Client: The target is bacterial cytochrome c: MARNRFKFAQVLAVALVAGSAAYFGAGYLAGQSSGPEPLDLDEQLVARGAELYTASCATCHGVNLQGVENWKKPNEDGTFNPPPQDNSGHTWHHGDPTLLDIITNGGISDDSLMPAFGDKLTDEDMAAILEFFRSYWGPTEQQFQREATIREQGAQSP

The starting minibinder is: SEERAEEFFDREMKPIIEEMLPLIKKYFEEGGFTEEEKERYEFLLAQLVILLKAMGDLKQYFQI

Structure prediction before any mutation:
């Protein structure tokens, strides 16, 4: 039922990726040009986010946002180690709505060890933490994340 | 849930595809991309690759 309504975009995406690799070469899949302009980050918000990150996140994700080794694969019990929050991880793949949902409600799967922070952090606190994350990303990661945010905000409409 | 995740990815891919298709049409009509169009196409394609990989490993993708 719901799957039938969405199959066309997924099929087209596969065809575009495969076709682009075949026609233009696999280098197009890596995709980075000399690139986007850096975001003009709010320095006060970054500083507030750094304090909040240190207090609430760094114990698990590392004081330097480096995460824990072997974060890409599940542990033997099926749980995952905390990923990096700098540009070496995959946090910048997600728009703000997804990141805020995960920070607010905790990890999505039963195998997640990420706790919920919705009763400890305000939305403004979480926005500060996200601005702090963006200060660790390059311009390409910042633009990926900004565009993901725009798409997710558009998708929140019925 | 898995249904919500699939709906999410489909909604994310649609606007990316809608921007890529005119670029592909222009490519064949005008004999190539400008440098700006090539950069934009590569960037859009990278986003699709990330989303397709994520669909193959939902648990890993959403670990933050």
């Amino acid at each position: 039922m719901a799957r039938n309504r969405f199959k066309f975009a997924q099929v087209l995406a596969v065809a575009l990726v495969a076709g682009s690799a075949a026609y233009f070469g696999a280098g197009y899949l890596a995709g980075q040009s000399s690139g986007p302009e850096p975001l003009d980050l709010d320095e006060q918000l970054v500083a507030r986010g750094a304090e909040l990150y240190t207090a609430s996140c760094a114990t698990c994700h590392g004081v330097n946002l480096q995460g824990v080794e072997n974060w890409k694969k599940p542990n033997e019990d099926g749980t995952f180690n905390p990923p990096p929050q700098d540009n070496s991880g995959h946090t910048w793949h997600h728009g703000d709505p997804t990141l805020l949902d995960i920070i607010t409600n905790g990890g999505i799967s039963d195998d997640s060890l990420m706790p919920a922070f919705g009763d400890k952090l305000t939305d403004e606190d979480m926005a500060a933490i996200l601005e702090f994350f963006r200060s660790y990303w390059g311009p390409t990661e910042q633009q990926f994340q900004r565009e993901a945010t725009i798409r997710e905000q558009g998708a929140q409409s019925p | 849930s898995e249904e919500r995740a699939e709906e999410f990815f489909d909604r994310e891919m649609k606007p990316i595809i809608e921007e890529m298709l005119p670029l592909i049409k222009k490519y064949f009509e005008e004999g190539g991309f400008t440098e700006e169009e090539k950069e934009r196409y590569e960037f859009l394609l990278a986003q699709l690759v990330i989303l397709l990989k994520a669909m193959g490993d939902l648990k890993q993708y959403f670990q933050i």

Consultant: Every structure and outcome here is predicted, not measured.

Client: Binder Tyr61, in helix 3, rests against target His93 and His94, with a backbone hydrogen bond to His94. Does Y61D disrupt association?

Consultant: Yes, severe disruption is predicted. The variant has no reliable bound position. Probably a short, charged side chain cannot replace the ring against those histidines.

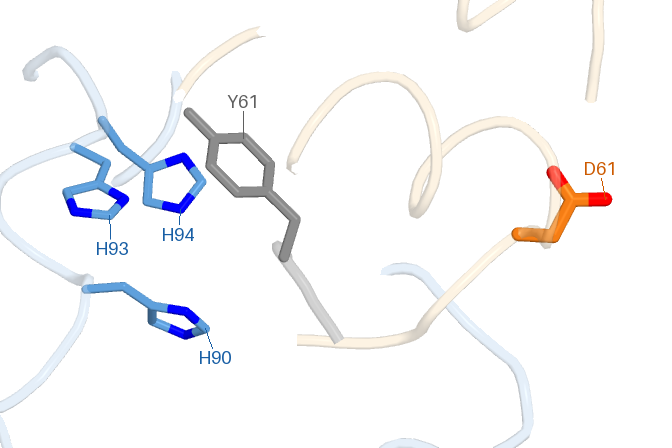
Y61D overlaid on the earlier pose near target His93 and His94, with the old side chain gray, the new orange and target residues blue. In every panel, a dashed line is a polar contact in that particular model; the discussion ignores those that don't recur across predictions.

Client: Binder Arg40, in helix 2, forms a salt bridge with target Glu147. Should R40Y bind worse than the incumbent, still the starting design?

Consultant: Yes, far worse in the prediction. Tyrosine finds no stable contact, and binder Gln47 also loses its hydrogen bond to Glu147, suggesting the charge pair anchors this region.

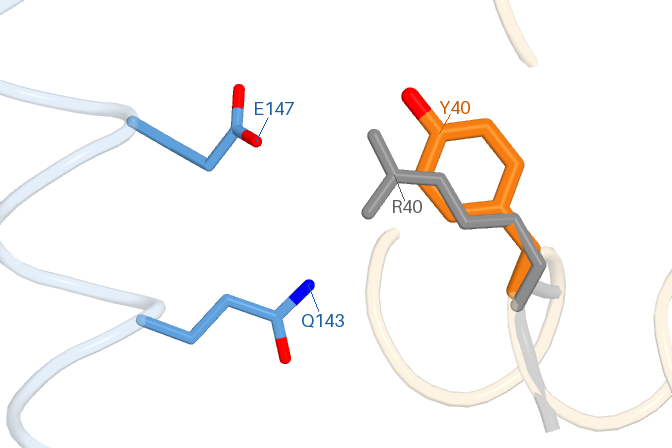
R40Y near target Gln143 and Glu147.

Client: The binder's terminal Ile64 touches target Leu99 and Ile102. With I64V, would binding suffer?

Consultant: Yes, predicted binding suffers greatly. Valine keeps both partners and adds target Thr91 and His94, while binder Phe62 loses target Thr98. These contacts do not explain so large a drop.

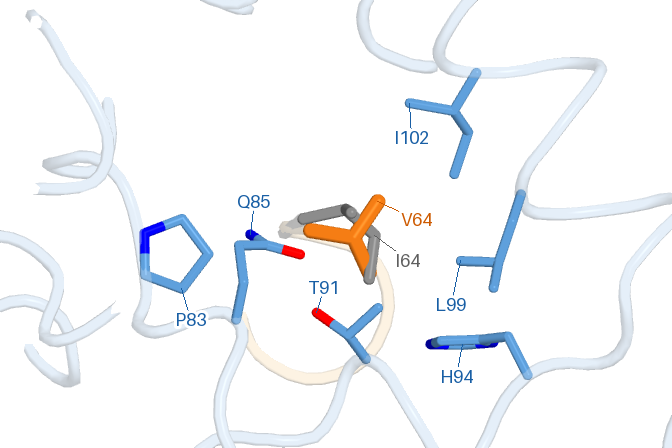
I64V near target Thr91, His94, Leu99 and Ile102.

Client: Binder Lys38, in helix 2, leans on target Tyr28. After K38S, does binding go down?

Consultant: No, computed binding stays level. Serine only grazes Tyr28, so that contact seems dispensable. The starting design remains the incumbent.

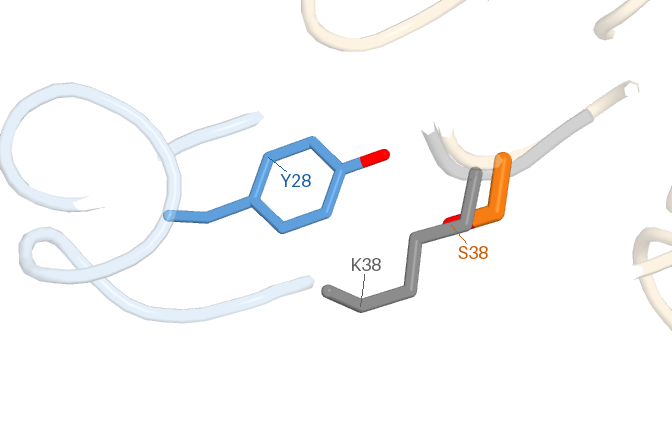
K38S beside target Tyr28.

Client: Binder Gln60, in helix 3, meets target Lys72, Phe80 and His90. Does Q60L disrupt association?

Consultant: No, predicted association improves, making this the incumbent. Leucine keeps those partners and adds target Trp71 and a backbone hydrogen bond to His90. A hydrophobic side chain probably suits these aromatic surroundings better.

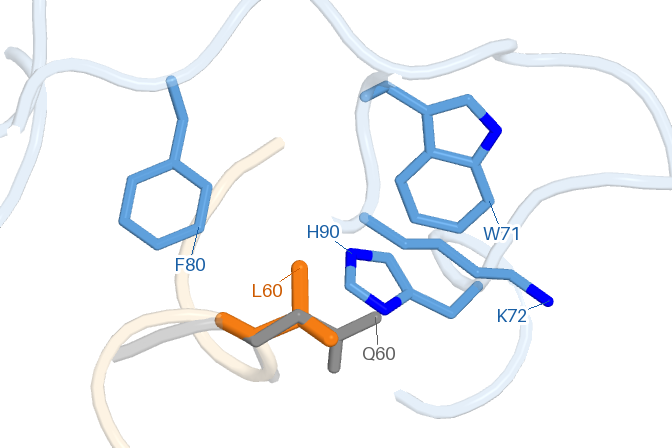
Q60L among target Trp71, Lys72, Phe80 and His90.

Client: Binder Ile16, in helix 1, lies against target Arg151. Should I16Y bind worse than the incumbent?

Consultant: Yes, it is expected to bind far worse. Tyrosine hydrogen-bonds to Arg151, but binder Gln47 loses its bonds to target Glu147 and Arg151. The larger ring may disturb that network.

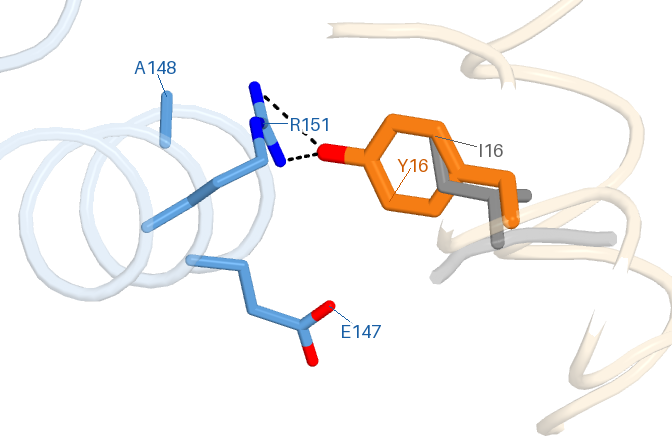
I16Y near target Glu147 and Arg151.

Client: Binder Met55, in helix 2, touches target Gln10. Would binding suffer with M55T?

Consultant: No, modelled binding holds steady. Threonine hydrogen-bonds to Gln10 and touches target Phe6, apparently an even trade. Methionine stays.

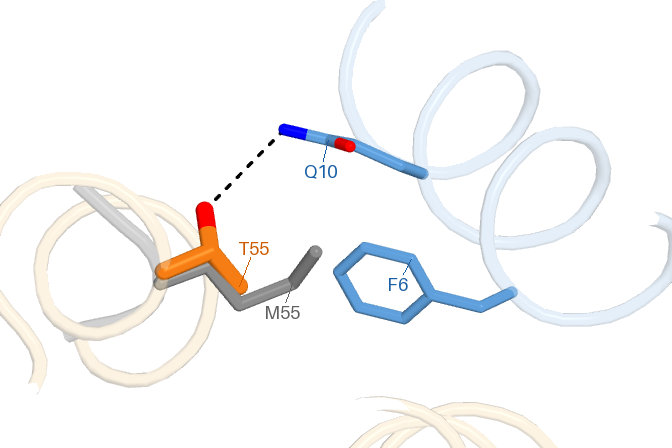
M55T near target Phe6 and Gln10.

Client: Binder Glu12, in helix 1, makes a salt bridge with target Arg151 but sits near target Glu152. Does binding fall after E12N?

Consultant: No, predicted binding rises, and the mutation is kept. Asn12 makes a backbone hydrogen bond to Arg151, and binder Ala5 and Phe9 gain contact with target Phe6. Relieving repulsion from Glu152 plausibly outweighs the lost bridge.

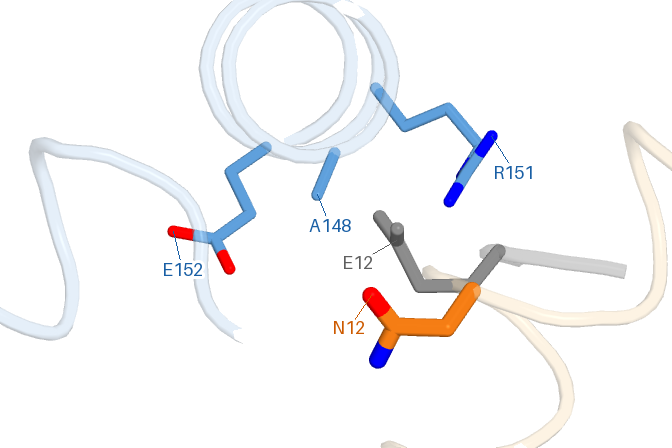
E12N near target Arg151 and Glu152.

Client: Binder Ile64 now touches target Thr91, His94, Leu99 and Ile102. Does I64Q disrupt association?

Consultant: Yes, predicted association is much weaker. The binder shifts, and glutamine leaves that patch, merely brushing other residues. Given the valine result, the site may need both isoleucine's size and its hydrophobicity.

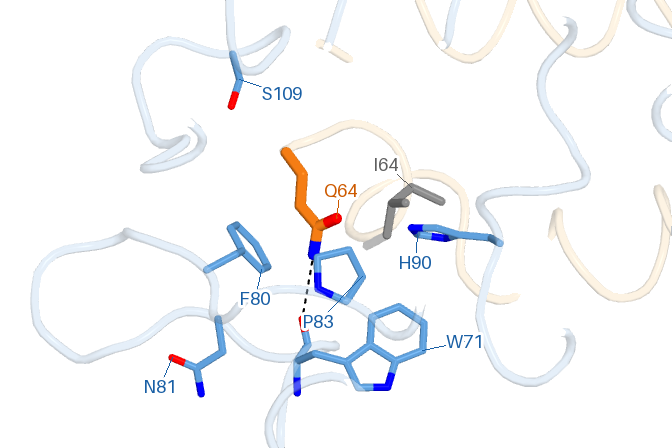
I64Q, with the old binder overlaid on the new pose, near target Trp71, Phe80 and His90.

Client: Binder Ala5, in helix 1, touches target Phe6, while binder Lys38 contacts target Tyr28 and hydrogen-bonds to target Ser33. Should A5E+K38E bind worse?

Consultant: No, about the same in the prediction, so the incumbent stands. Both glutamates retain the aromatic partners, and the lost Ser33 bond seems to matter little.

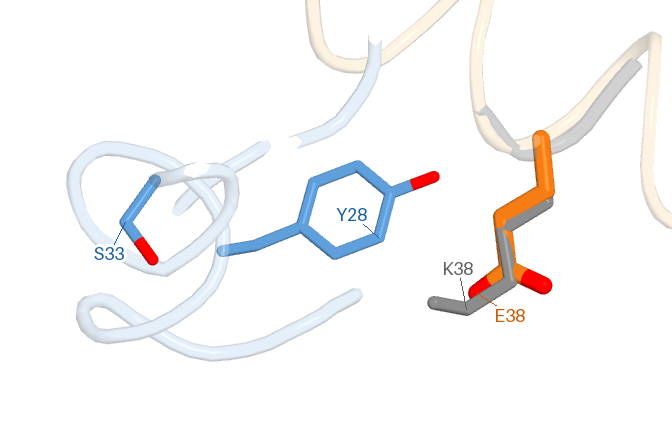
K38E near target Tyr28 and Ser33.

Client: Binder Leu51, in helix 2, touches target Phe144. Binder Phe62, in helix 3, meets target His94, Thr98 and Ile108. Would binding suffer with L51Y+F62Y?

Consultant: No, computed binding improves, and both carry forward. Tyr51 keeps Phe144 and adds packing and a hydrogen bond with target Arg151, while Tyr62 retains the same partners. The new bond may help, but neither mutation is tested alone.

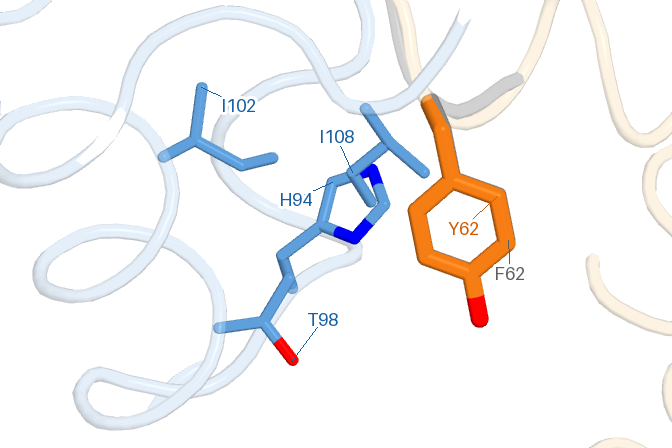
F62Y near target His94, Thr98 and Ile108.

Client: Binder Ala46, in helix 2, hardly reaches target Leu29. After A46F, does binding go down?

Consultant: No, predicted binding goes up, giving a new incumbent. The ring reaches target Gly31, Thr140 and Phe144, probably filling empty space, although binder Phe43 gives up Thr140.

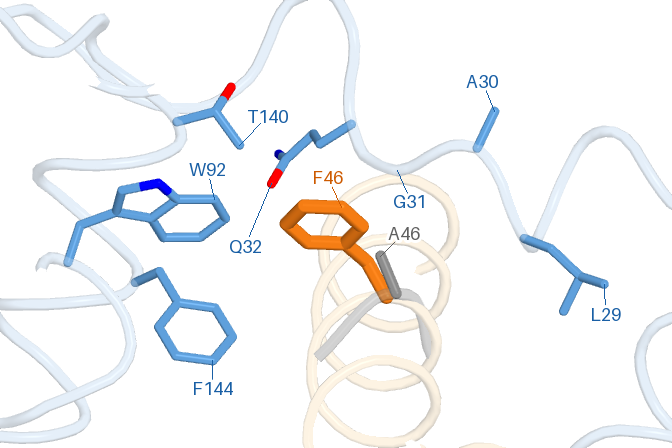
A46F near target Leu29, Gly31, Thr140 and Phe144.

Client: In helix 2, binder Glu39 skims target Gln32 and Ser34, while binder Gln47 touches target Phe144 and hydrogen-bonds to Glu147. Does E39Q+Q47M disrupt association?

Consultant: No, modelled association is essentially unaffected, and neither is kept. Gln39 remains peripheral. Met47 lies against Phe144 and Glu147, so packing may offset the missing bond.

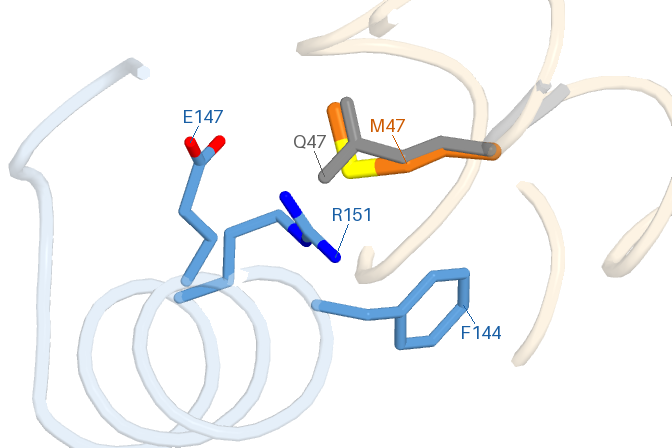
Q47M near target Phe144 and Glu147.

Client: Binder Tyr27, in helix 1, contacts target Tyr23 and Phe24. Binder Tyr61 touches and hydrogen-bonds to target His93 and His94. Should Y27M+Y61H bind worse?

Consultant: No, it is expected to match the incumbent, which stays. Met27 has no lasting contact, but His61 preserves the histidine packing and the backbone bond to His94. Unlike aspartate, it offers a ring, which may be what matters.

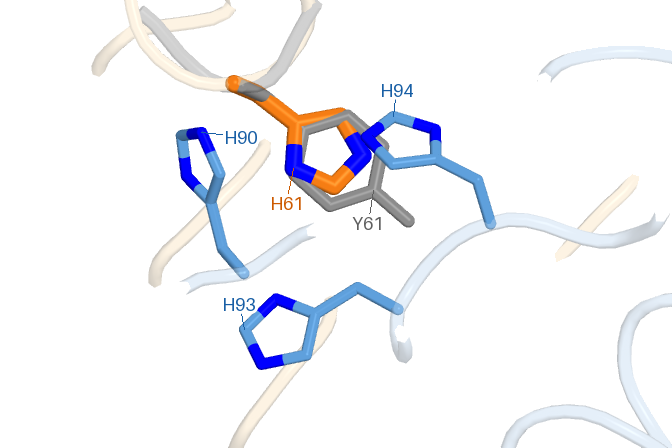
Y61H near target His93 and His94.

Client: Binder Glu6, in helix 1, touches target Phe6, and binder Leu60 sits among target Trp71, Lys72, Phe80 and His90. Would binding suffer with E6I+L60Y?

Consultant: No, predicted binding holds steady, and neither is adopted. Both positions keep their partners, suggesting that position 60 also accommodates a ring.

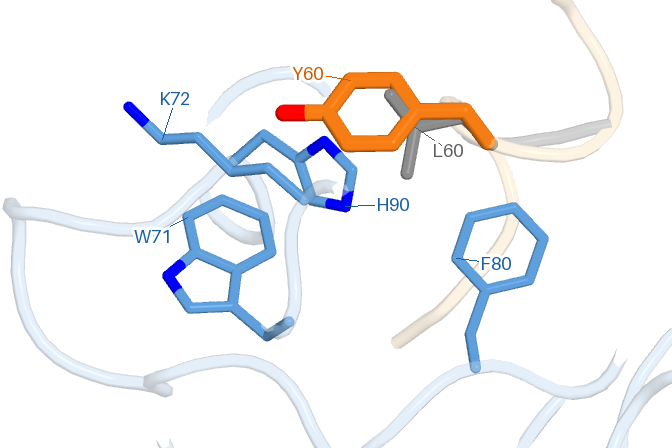
L60Y among target Trp71, Lys72, Phe80 and His90.

Client: In helix 2, binder Phe43 meets target Gln32, Gln143, Phe144 and Glu147, while binder Phe46 meets target Gly31, Thr140 and Phe144. Does binding drop after F43I+F46I?

Consultant: Yes, computed binding drops. Ile43 retains only Gln143, and Ile46 touches target Leu29 instead. The shorter, branched side chains apparently cannot reach Phe144, though their effects cannot be separated.

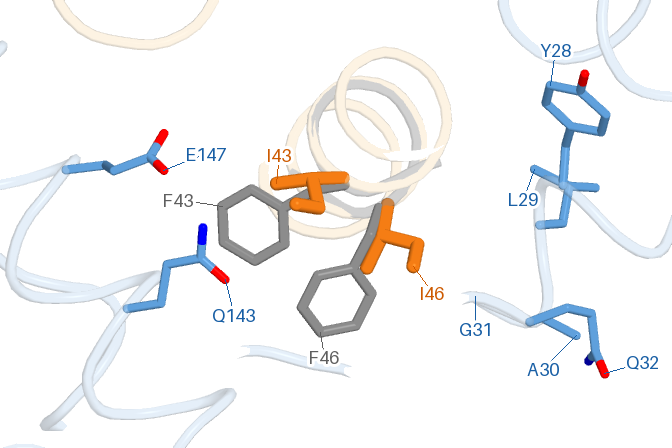
F43I+F46I near target Leu29, Gly31, Gln143 and Glu147.

Client: Binder Tyr27 still rests on target Tyr23 and Phe24. Does Y27V disrupt association?

Consultant: No, predicted association is about the same, so tyrosine stays. Valine scarcely reaches Tyr23. Together with the methionine variant, this suggests the ring contributes little.

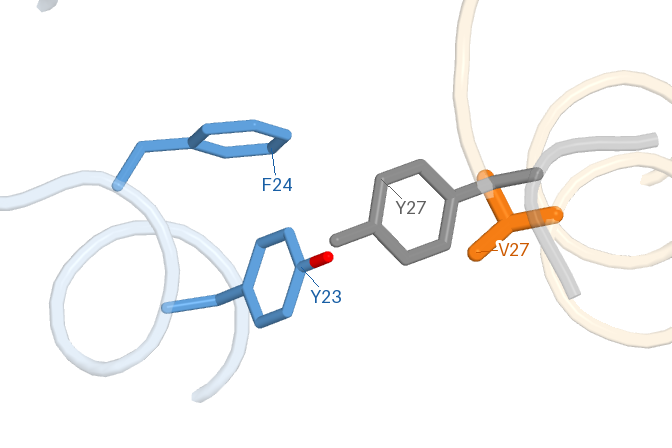
Y27V near target Tyr23 and Phe24.

Client: Which design is best overall?

Consultant: E12N+A46F+L51Y+Q60L+F62Y, predicted to bind far better than the start, with a confidently modelled interface: SEERAEEFFDRNMKPIIEEMLPLIKKYFEEGGFTEEEKERYEFLLFQLVIYLKAMGDLKLYYQI

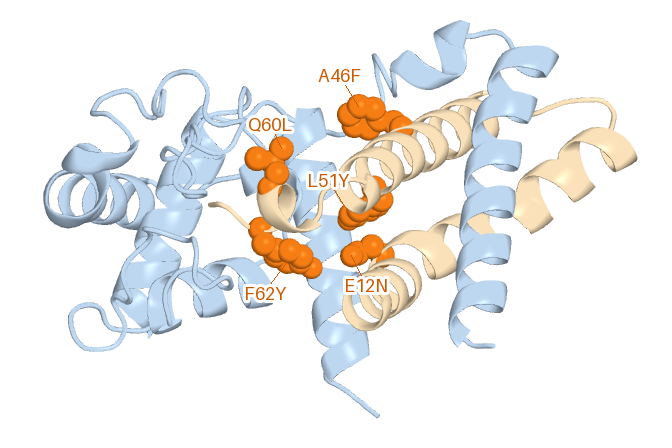
The final complex, with the target pale blue, the binder pale orange and mutated side chains as orange spheres.

Client: What does this target want from a binder?

Consultant: Near the binder's C-terminus, the predictions favor leucine or possibly tyrosine at 60 against target Trp71 and Phe80, a ring at 61 against target His93 and His94, and isoleucine at 64 against target Leu99 and Ile102.

In helix 2, they favor arginine at 40 opposite target Glu147, and phenylalanines at 43 and 46 around target Phe144. Tyrosines at binder positions 51 and 62 are favored as a pair, as is neutral asparagine on its own at 12, near target Glu152. Binder positions 27, 38 and 55 appear tolerant.

They argue against aspartate at 61, tyrosine at 16 or 40, valine or glutamine at 64, and paired isoleucines at 43 and 46.